Engineer: The target is a YtkA-like domain-containing protein from Gloeobacterales: MKPTQIATALLLSAMLVFPGFAYGKPKHGGQVVAVQGHQFELVVEPEAKGTHLDLFISDPSDKPVTTATVKMQVIGPDGQRTVLPLKYGGGHYTVVLPGAAKGEYKVVTLATVSGKKLNSRFNFNL

The starting design is a 64-residue minibinder: QRRLNLSEAEARREAERYLEWFQENFDRVPDREVEYIVDILEYEQAGDERGLVEAVEALAELLA

The predicted pose of the binder on its target:
Amino acid sequence: MKPTQIATALLLSAMLVFPGFAYGKPKHGGQVVAVQGHQFELVVEPEAKGTHLDLFISDPSDKPVTTATVKMQVIGPDGQRTVLPLKYGGGHYTVVLPGAAKGEYKVVTLATVSGKKLNSRFNFNL
Amino acid sequence: QRRLNLSEAEARREAERYLEWFQENFDRVPDREVEYIVDILEYEQAGDERGLVEAVEALAELLA
């Protein structure tokens, strides 16, 4: 029993034939992923003093989730990792990511919804 | 010579175990391990079973 190597270059995108099958359309112009019946939508808004990361969460009945505890890890293009709590306001969870380095950012989230822990994964470019 | 030849079902169970660990230790997971968690979540979200097996096996190897 046990575990081996990384072969990330072999991501056979044929299994990604479903991207047009994504659960629900974006309601706010962001990226949408589904996790255990919940929809997570991330909207990224770059601004002069930082990048706003807005996370919208809906439950399986398509109702806004307003009571979650939300944290996020953001890995920047230089590999720097920032752990950020998000606060609810204005219909979504939000935080400002300081800095504006250009490149690919990777995001993992942890939303705790009534004791249920949900992870979602996004990436964006600046 | 070690060989990780997980079935898709085994890899999914291992992924669940790693994700639970990540959830419990969210603020303390080392940088290298977070990158594998990112990959696991990406492949799960895409329905990419082969990628999931590979990512789980890679993380298991890192932690061995």

How does it sit?

Analyst: Every structure and outcome here is computed, with each swap's effect inferred from a predicted interface rather than measured. Two binder helices and their connecting loop lie against the target's strands. The first helix sets Phe22 and Gln23 against target Asn119. In the loop, Phe26 lies among target Lys71, Met72, Gln73, Val83, Thr109 and Leu110. The second helix brings Asp31 to target Arg81, Val38 and Leu41 to target Val108, and Glu42 to target Arg121.

Engineer: I need a binder at least as good as the running best. Does V38K clear that bar?

Analyst: No, it is predicted to fall short. Binder Val38 rests against target Val108 and Arg121, whereas the lysine variant finds no reliable placement. A positive charge beside that arginine is a plausible cause.

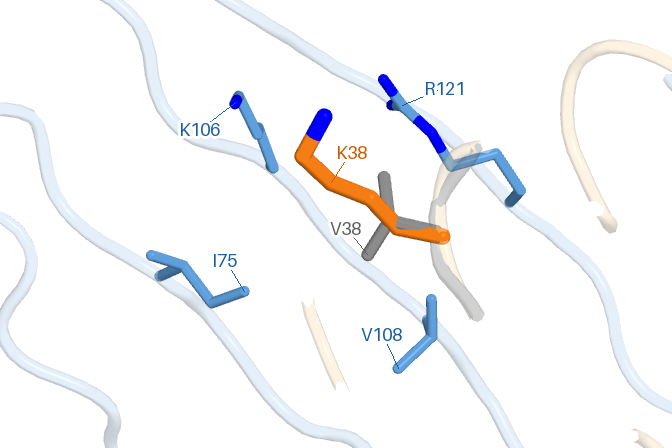
V38K laid onto the earlier pose near target Lys106, Val108 and Arg121, with the old side chain gray, the new one orange and target residues blue. In every panel, a dashed line is a polar contact in that particular model; the text follows the consensus of the predictions, so the two can differ.

Engineer: Verdict on E54S?

Analyst: Neutral, by prediction. The binder shifts, but neither glutamate nor serine at this third-helix position holds a lasting contact with the target. The starting design stays.

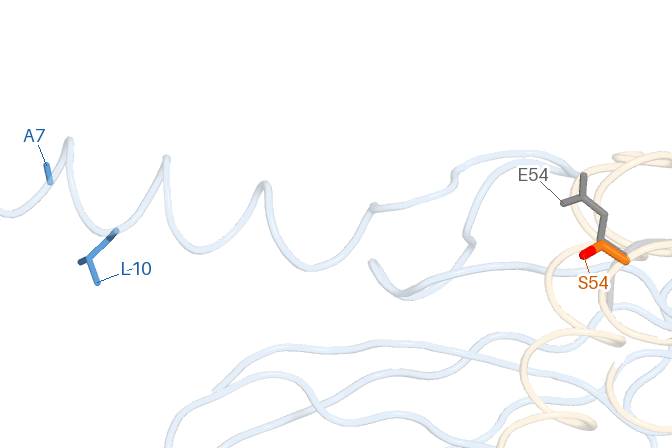
E54S with target Ala7 and Leu10.

Engineer: Briefly: L4F and binding?

Analyst: No real effect is expected, so it is left out. Neither side chain settles on the target from this loop near the binder's N-terminus. As the pose moves, binder Gln23 loses its hydrogen bond to target Lys117's backbone, while binder Glu24 gains a salt bridge to that lysine.

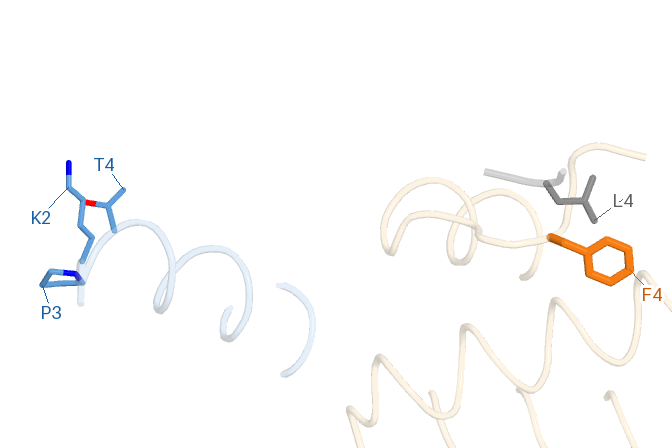
L4F with target Lys2, Pro3 and Thr4.

Engineer: Would ordering F26T give me a better binder than I have now?

Analyst: No, a worse one, as modelled. Binder Phe26 spans the target patch from Lys71 to Leu110, and its backbone hydrogen-bonds to Gln73. With threonine the binding position becomes uncertain, probably because so short a side chain cannot cover that surface.

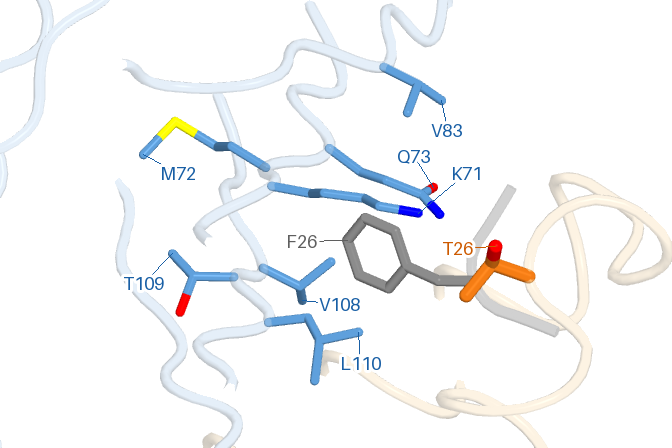
F26T laid onto the earlier pose near target Lys71, Gln73 and Leu110.

Engineer: If D31L were made, would binding suffer?

Analyst: No, predicted binding improves greatly, and this becomes the running best. Binder Asp31 has a salt bridge to target Arg81; leucine instead leans on Arg81 and Ile75. The pose adjusts, bringing binder Val38 against target Lys106, while binder Phe26 leaves Val83 and binder Val34 leaves Arg81. Covering isoleucine and arginine's hydrocarbon stem seems worth more than the charge pair.

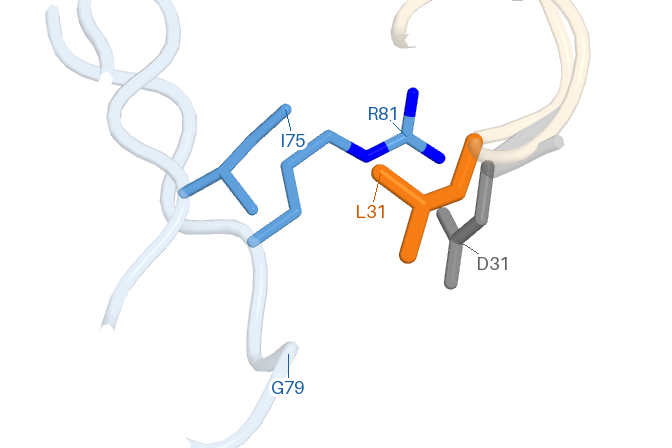
D31L with target Ile75 and Arg81.

Engineer: Does L41Q at least match that running best?

Analyst: No, it is predicted to fall far short. Binder Leu41 touches target Val108, Asn119 and Arg121. Glutamine keeps only Asn119, adding a hydrogen bond to its backbone, and binder Val38 and Gln45 also lose contacts. In this setting, the new bond apparently cannot repay the lost nonpolar cover.

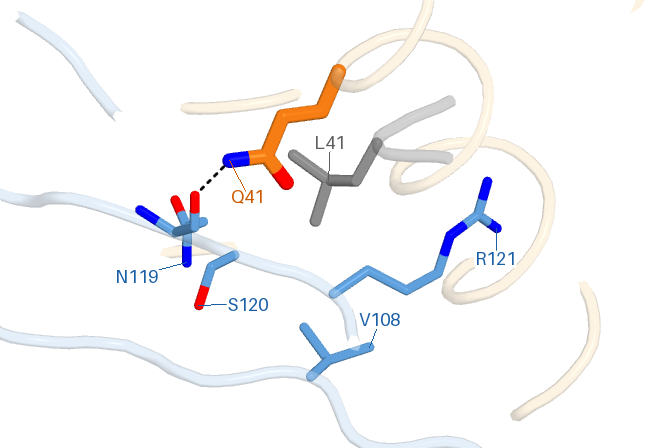
L41Q with target Val108, Asn119 and Arg121.

Engineer: Verdict on Q45E?

Analyst: Computed as neutral, so Gln45 stays. At the far end of the binder's second helix, it touches target Val33 and hydrogen-bonds with the backbones of Gly20 and Arg121. Glutamate trades these for a salt bridge to Arg121, but binder Glu42 loses its own, so the charge pair effectively just moves.

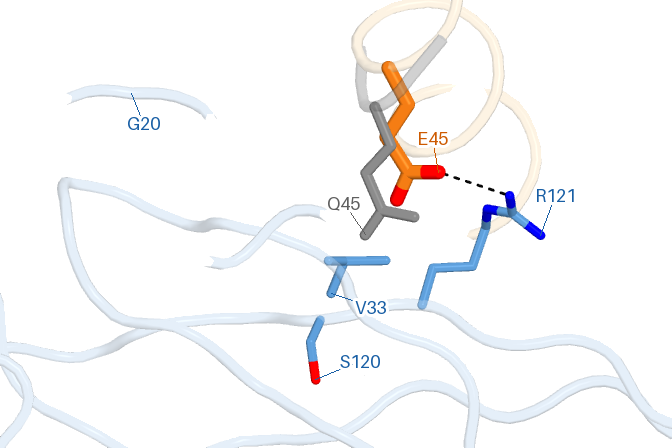
Q45E with target Gly20, Val33 and Arg121.

Engineer: Briefly: F26I and binding?

Analyst: It severely impairs predicted binding. No dependable pose replaces the one with the binder's ring against target Lys71, Gln73 and Leu110. Being hydrophobic seems insufficient here, since branched isoleucine lacks the ring's reach and flat face.

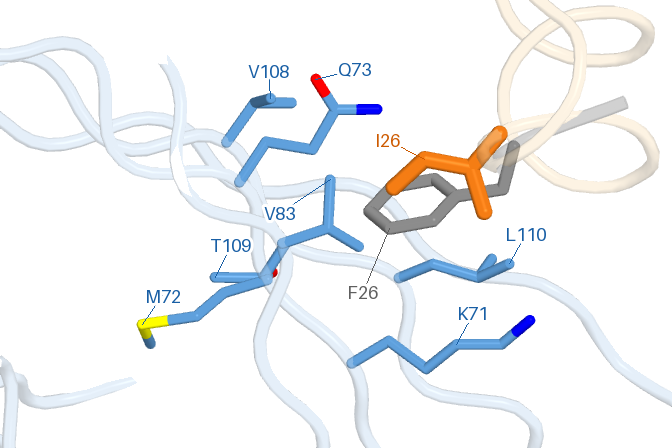
F26I laid onto the earlier pose near target Lys71, Gln73 and Leu110.

Engineer: Would ordering F22L give me a better binder?

Analyst: No, a much worse one is predicted. Binder Phe22 presses on target Val108 and Asn119, while leucine only grazes them and Gln73. Binder Phe26 picks up contact with Val108, but that apparently cannot replace the missing ring.

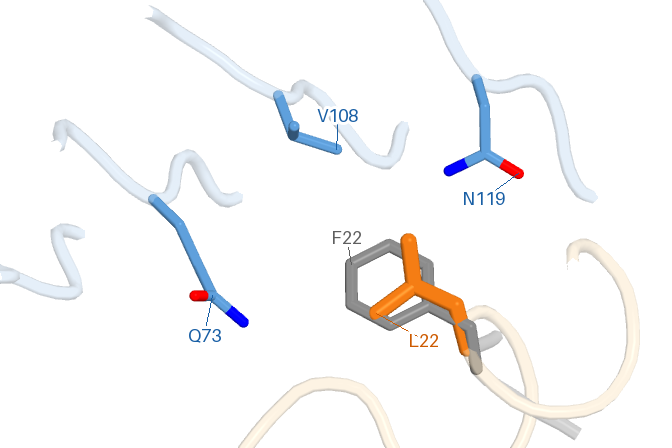
F22L with target Gln73, Val108 and Asn119.

Engineer: If E24G/E35D/L41I were made, would binding suffer?

Analyst: Yes, it is expected to. In the binder, Gly24 gives up a faint touch on target Lys117, and Asp35, like the glutamate before it, merely brushes the target around Ile75. Ile41 keeps target Asn119 and Arg121 but exchanges Val108 for Ser120, and binder Val38 and Glu42 lose some packing. Glycine may also loosen the first helix, but no single swap can be blamed.

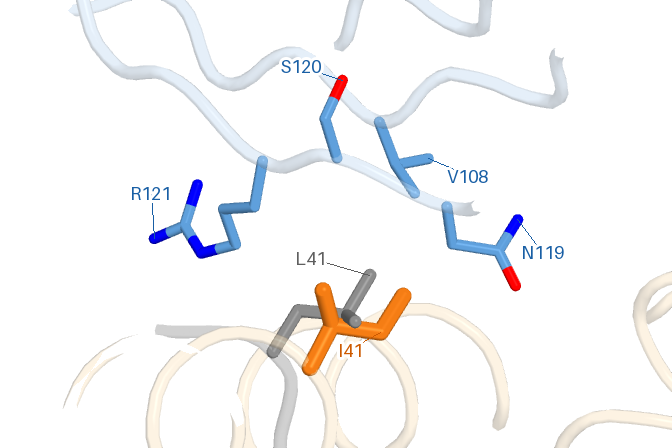
L41I with target Val108, Asn119, Ser120 and Arg121.

Engineer: Does F26Y/L31K/E42K hold its own against the running best?

Analyst: No, it falls far short in the prediction, with no trustworthy pose. The binder's Phe26 ring gains a hydroxyl, Leu31 against target Ile75 and Arg81 becomes lysine, and so does Glu42, a partner of target Arg121. Putting positive charges opposite both arginines could explain it, though the swaps cannot be separated.

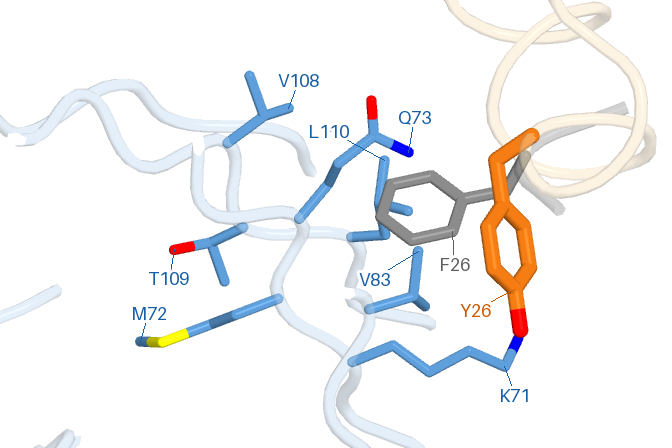
F26Y with target Lys71, Gln73 and Leu110.

Engineer: Verdict on F26M?

Analyst: Strongly detrimental, as modelled. Methionine still reaches target Lys71, Gln73 and Leu110 and adds Val83, but loses Met72 and Thr109, and its backbone hydrogen bond moves from Gln73 to Arg81. The binder shifts, making some new contacts but pulling its Phe22 and Gln23 off target Asn119. A flexible chain seems unable to hold the loop as a ring does.

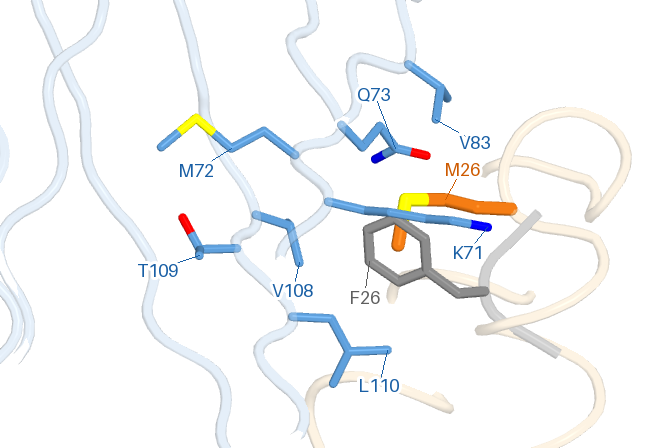
F26M with target Lys71, Gln73, Val83 and Leu110.

Engineer: Briefly: F26Y/V38M/L41Q and binding?

Analyst: Predicted binding improves, and all three swaps enter the running best. Binder Tyr26 keeps the ring's contacts, adds target Val83, and hydrogen-bonds to the backbones of Lys71, Gln73 and Val108. Binder Met38 leaves target Lys106 and stretches over Val108, Asn119, Ser120 and Arg121, while Gln41 exchanges leucine's packing for a hydrogen bond to Asn119's backbone. In the shifted pose, binder Glu35 pairs with target Lys106 and binder Asp39 with Arg121. Methionine may cover what Leu41 vacates, which would explain why glutamine is tolerated now, but the credit belongs to the combination.

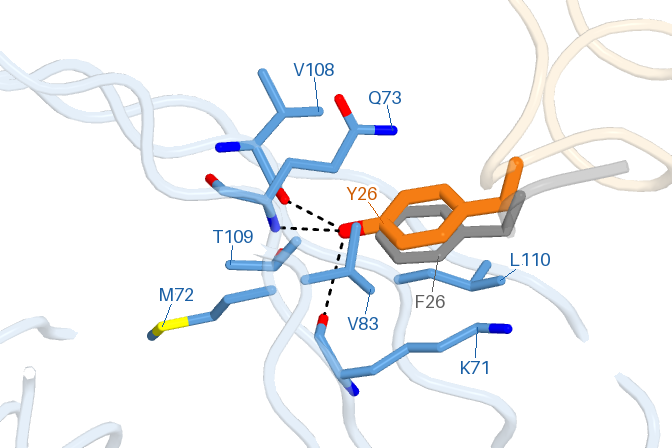
F26Y with target Lys71, Gln73, Val83 and Val108.

Engineer: Would ordering D27Y give me a better binder than that?

Analyst: No, the prediction is for a far worse one. Binder Asp27, in the loop, forms a salt bridge with target Lys71 and touches Val83. With tyrosine, no convincing arrangement emerges. Either the lost charge or the added bulk beside binder Tyr26 could be responsible.

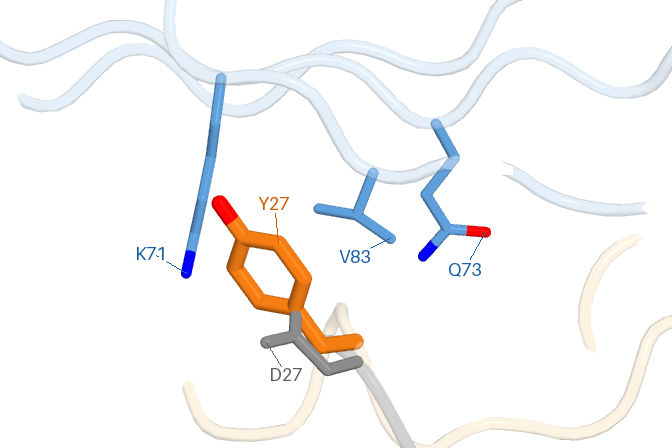
D27Y laid onto the earlier pose near target Lys71, Gln73 and Val83.

Engineer: If L31P were made, would binding suffer?

Analyst: No, it is expected to improve, and proline joins the running best. It sits against target Ile75 and Arg81 just as leucine does. Binder Glu35 switches from target Lys106 to Arg121, and binder Tyr26 loses its hydrogen bond to Lys71. These contacts do not clearly explain the gain, though proline often suits the start of a helix and may steady this one.

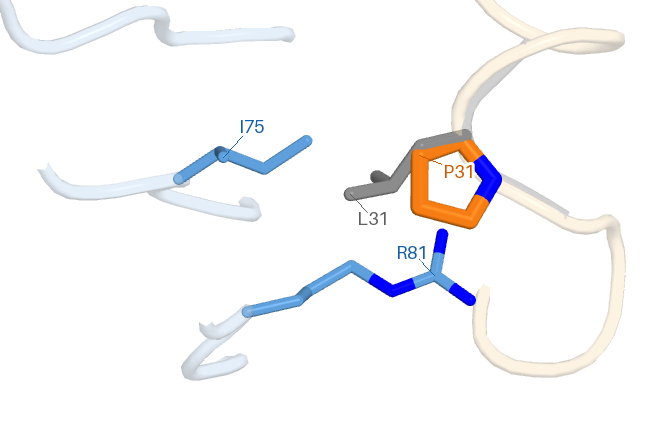
L31P with target Ile75 and Arg81, the old binder laid onto the new pose.

Engineer: Is E42M at least as good as the running best?

Analyst: No, it is predicted to be much worse. Binder Glu42 forms a salt bridge with target Arg121, which methionine hardly reaches. Binder Glu35 also leaves that arginine for Lys106, and Tyr26's restored bond to target Lys71 does not compensate. The acid at position 42 appears to help secure this end of the interface.

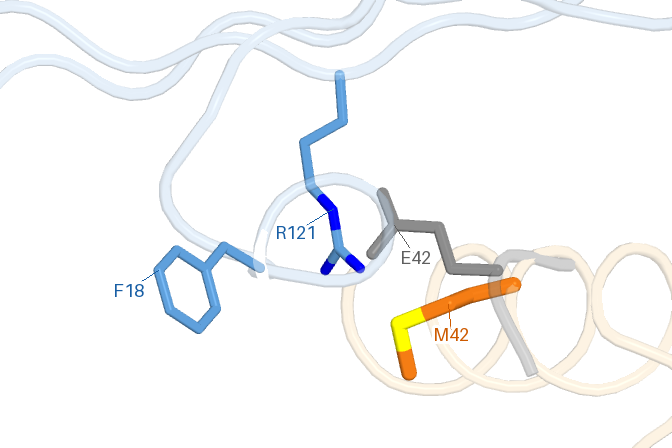
E42M with target Phe18 and Arg121.

Engineer: Which design comes out best overall?

Analyst: The one carrying F26Y/D31P/V38M/L41Q, which has a confidently modelled interface and is predicted to bind far better than the start: QRRLNLSEAEARREAERYLEWFQENYDRVPPREVEYIMDIQEYEQAGDERGLVEAVEALAELLA

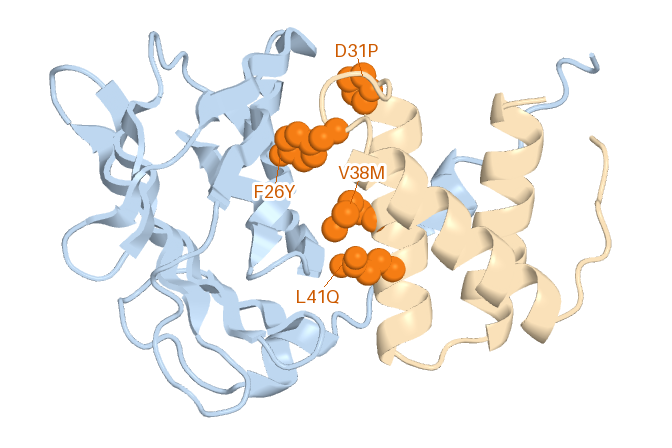
The whole final complex, with the target pale blue, the binder pale orange and side chains that differ from the start as orange spheres.

Engineer: So what does this target want from a binder?

Analyst: The predictions favor aromatic rings at binder positions 22 and 26: phenylalanine over target Val108 and Asn119, and a ring by target Gln73 and Leu110, with tyrosine's backbone hydrogen bonds featuring in the best combination. They favor a nonpolar residue at binder position 31 against target Ile75 and Arg81, with proline the best tried. The target strip from Val108 to Arg121 seems to need nonpolar cover, supplied by binder Leu41, or by Met38 when position 41 is glutamine. Target Arg121 draws acids, notably binder Glu42, backed by Glu35 and Asp39.

They argue against nonaromatic replacements at binder positions 22 and 26, tyrosine in place of Asp27, glutamine at 41 on its own, removing the acid at 42, and probably lysines facing the target's arginines. The swaps tried at binder positions 4, 45 and 54 make little predicted difference.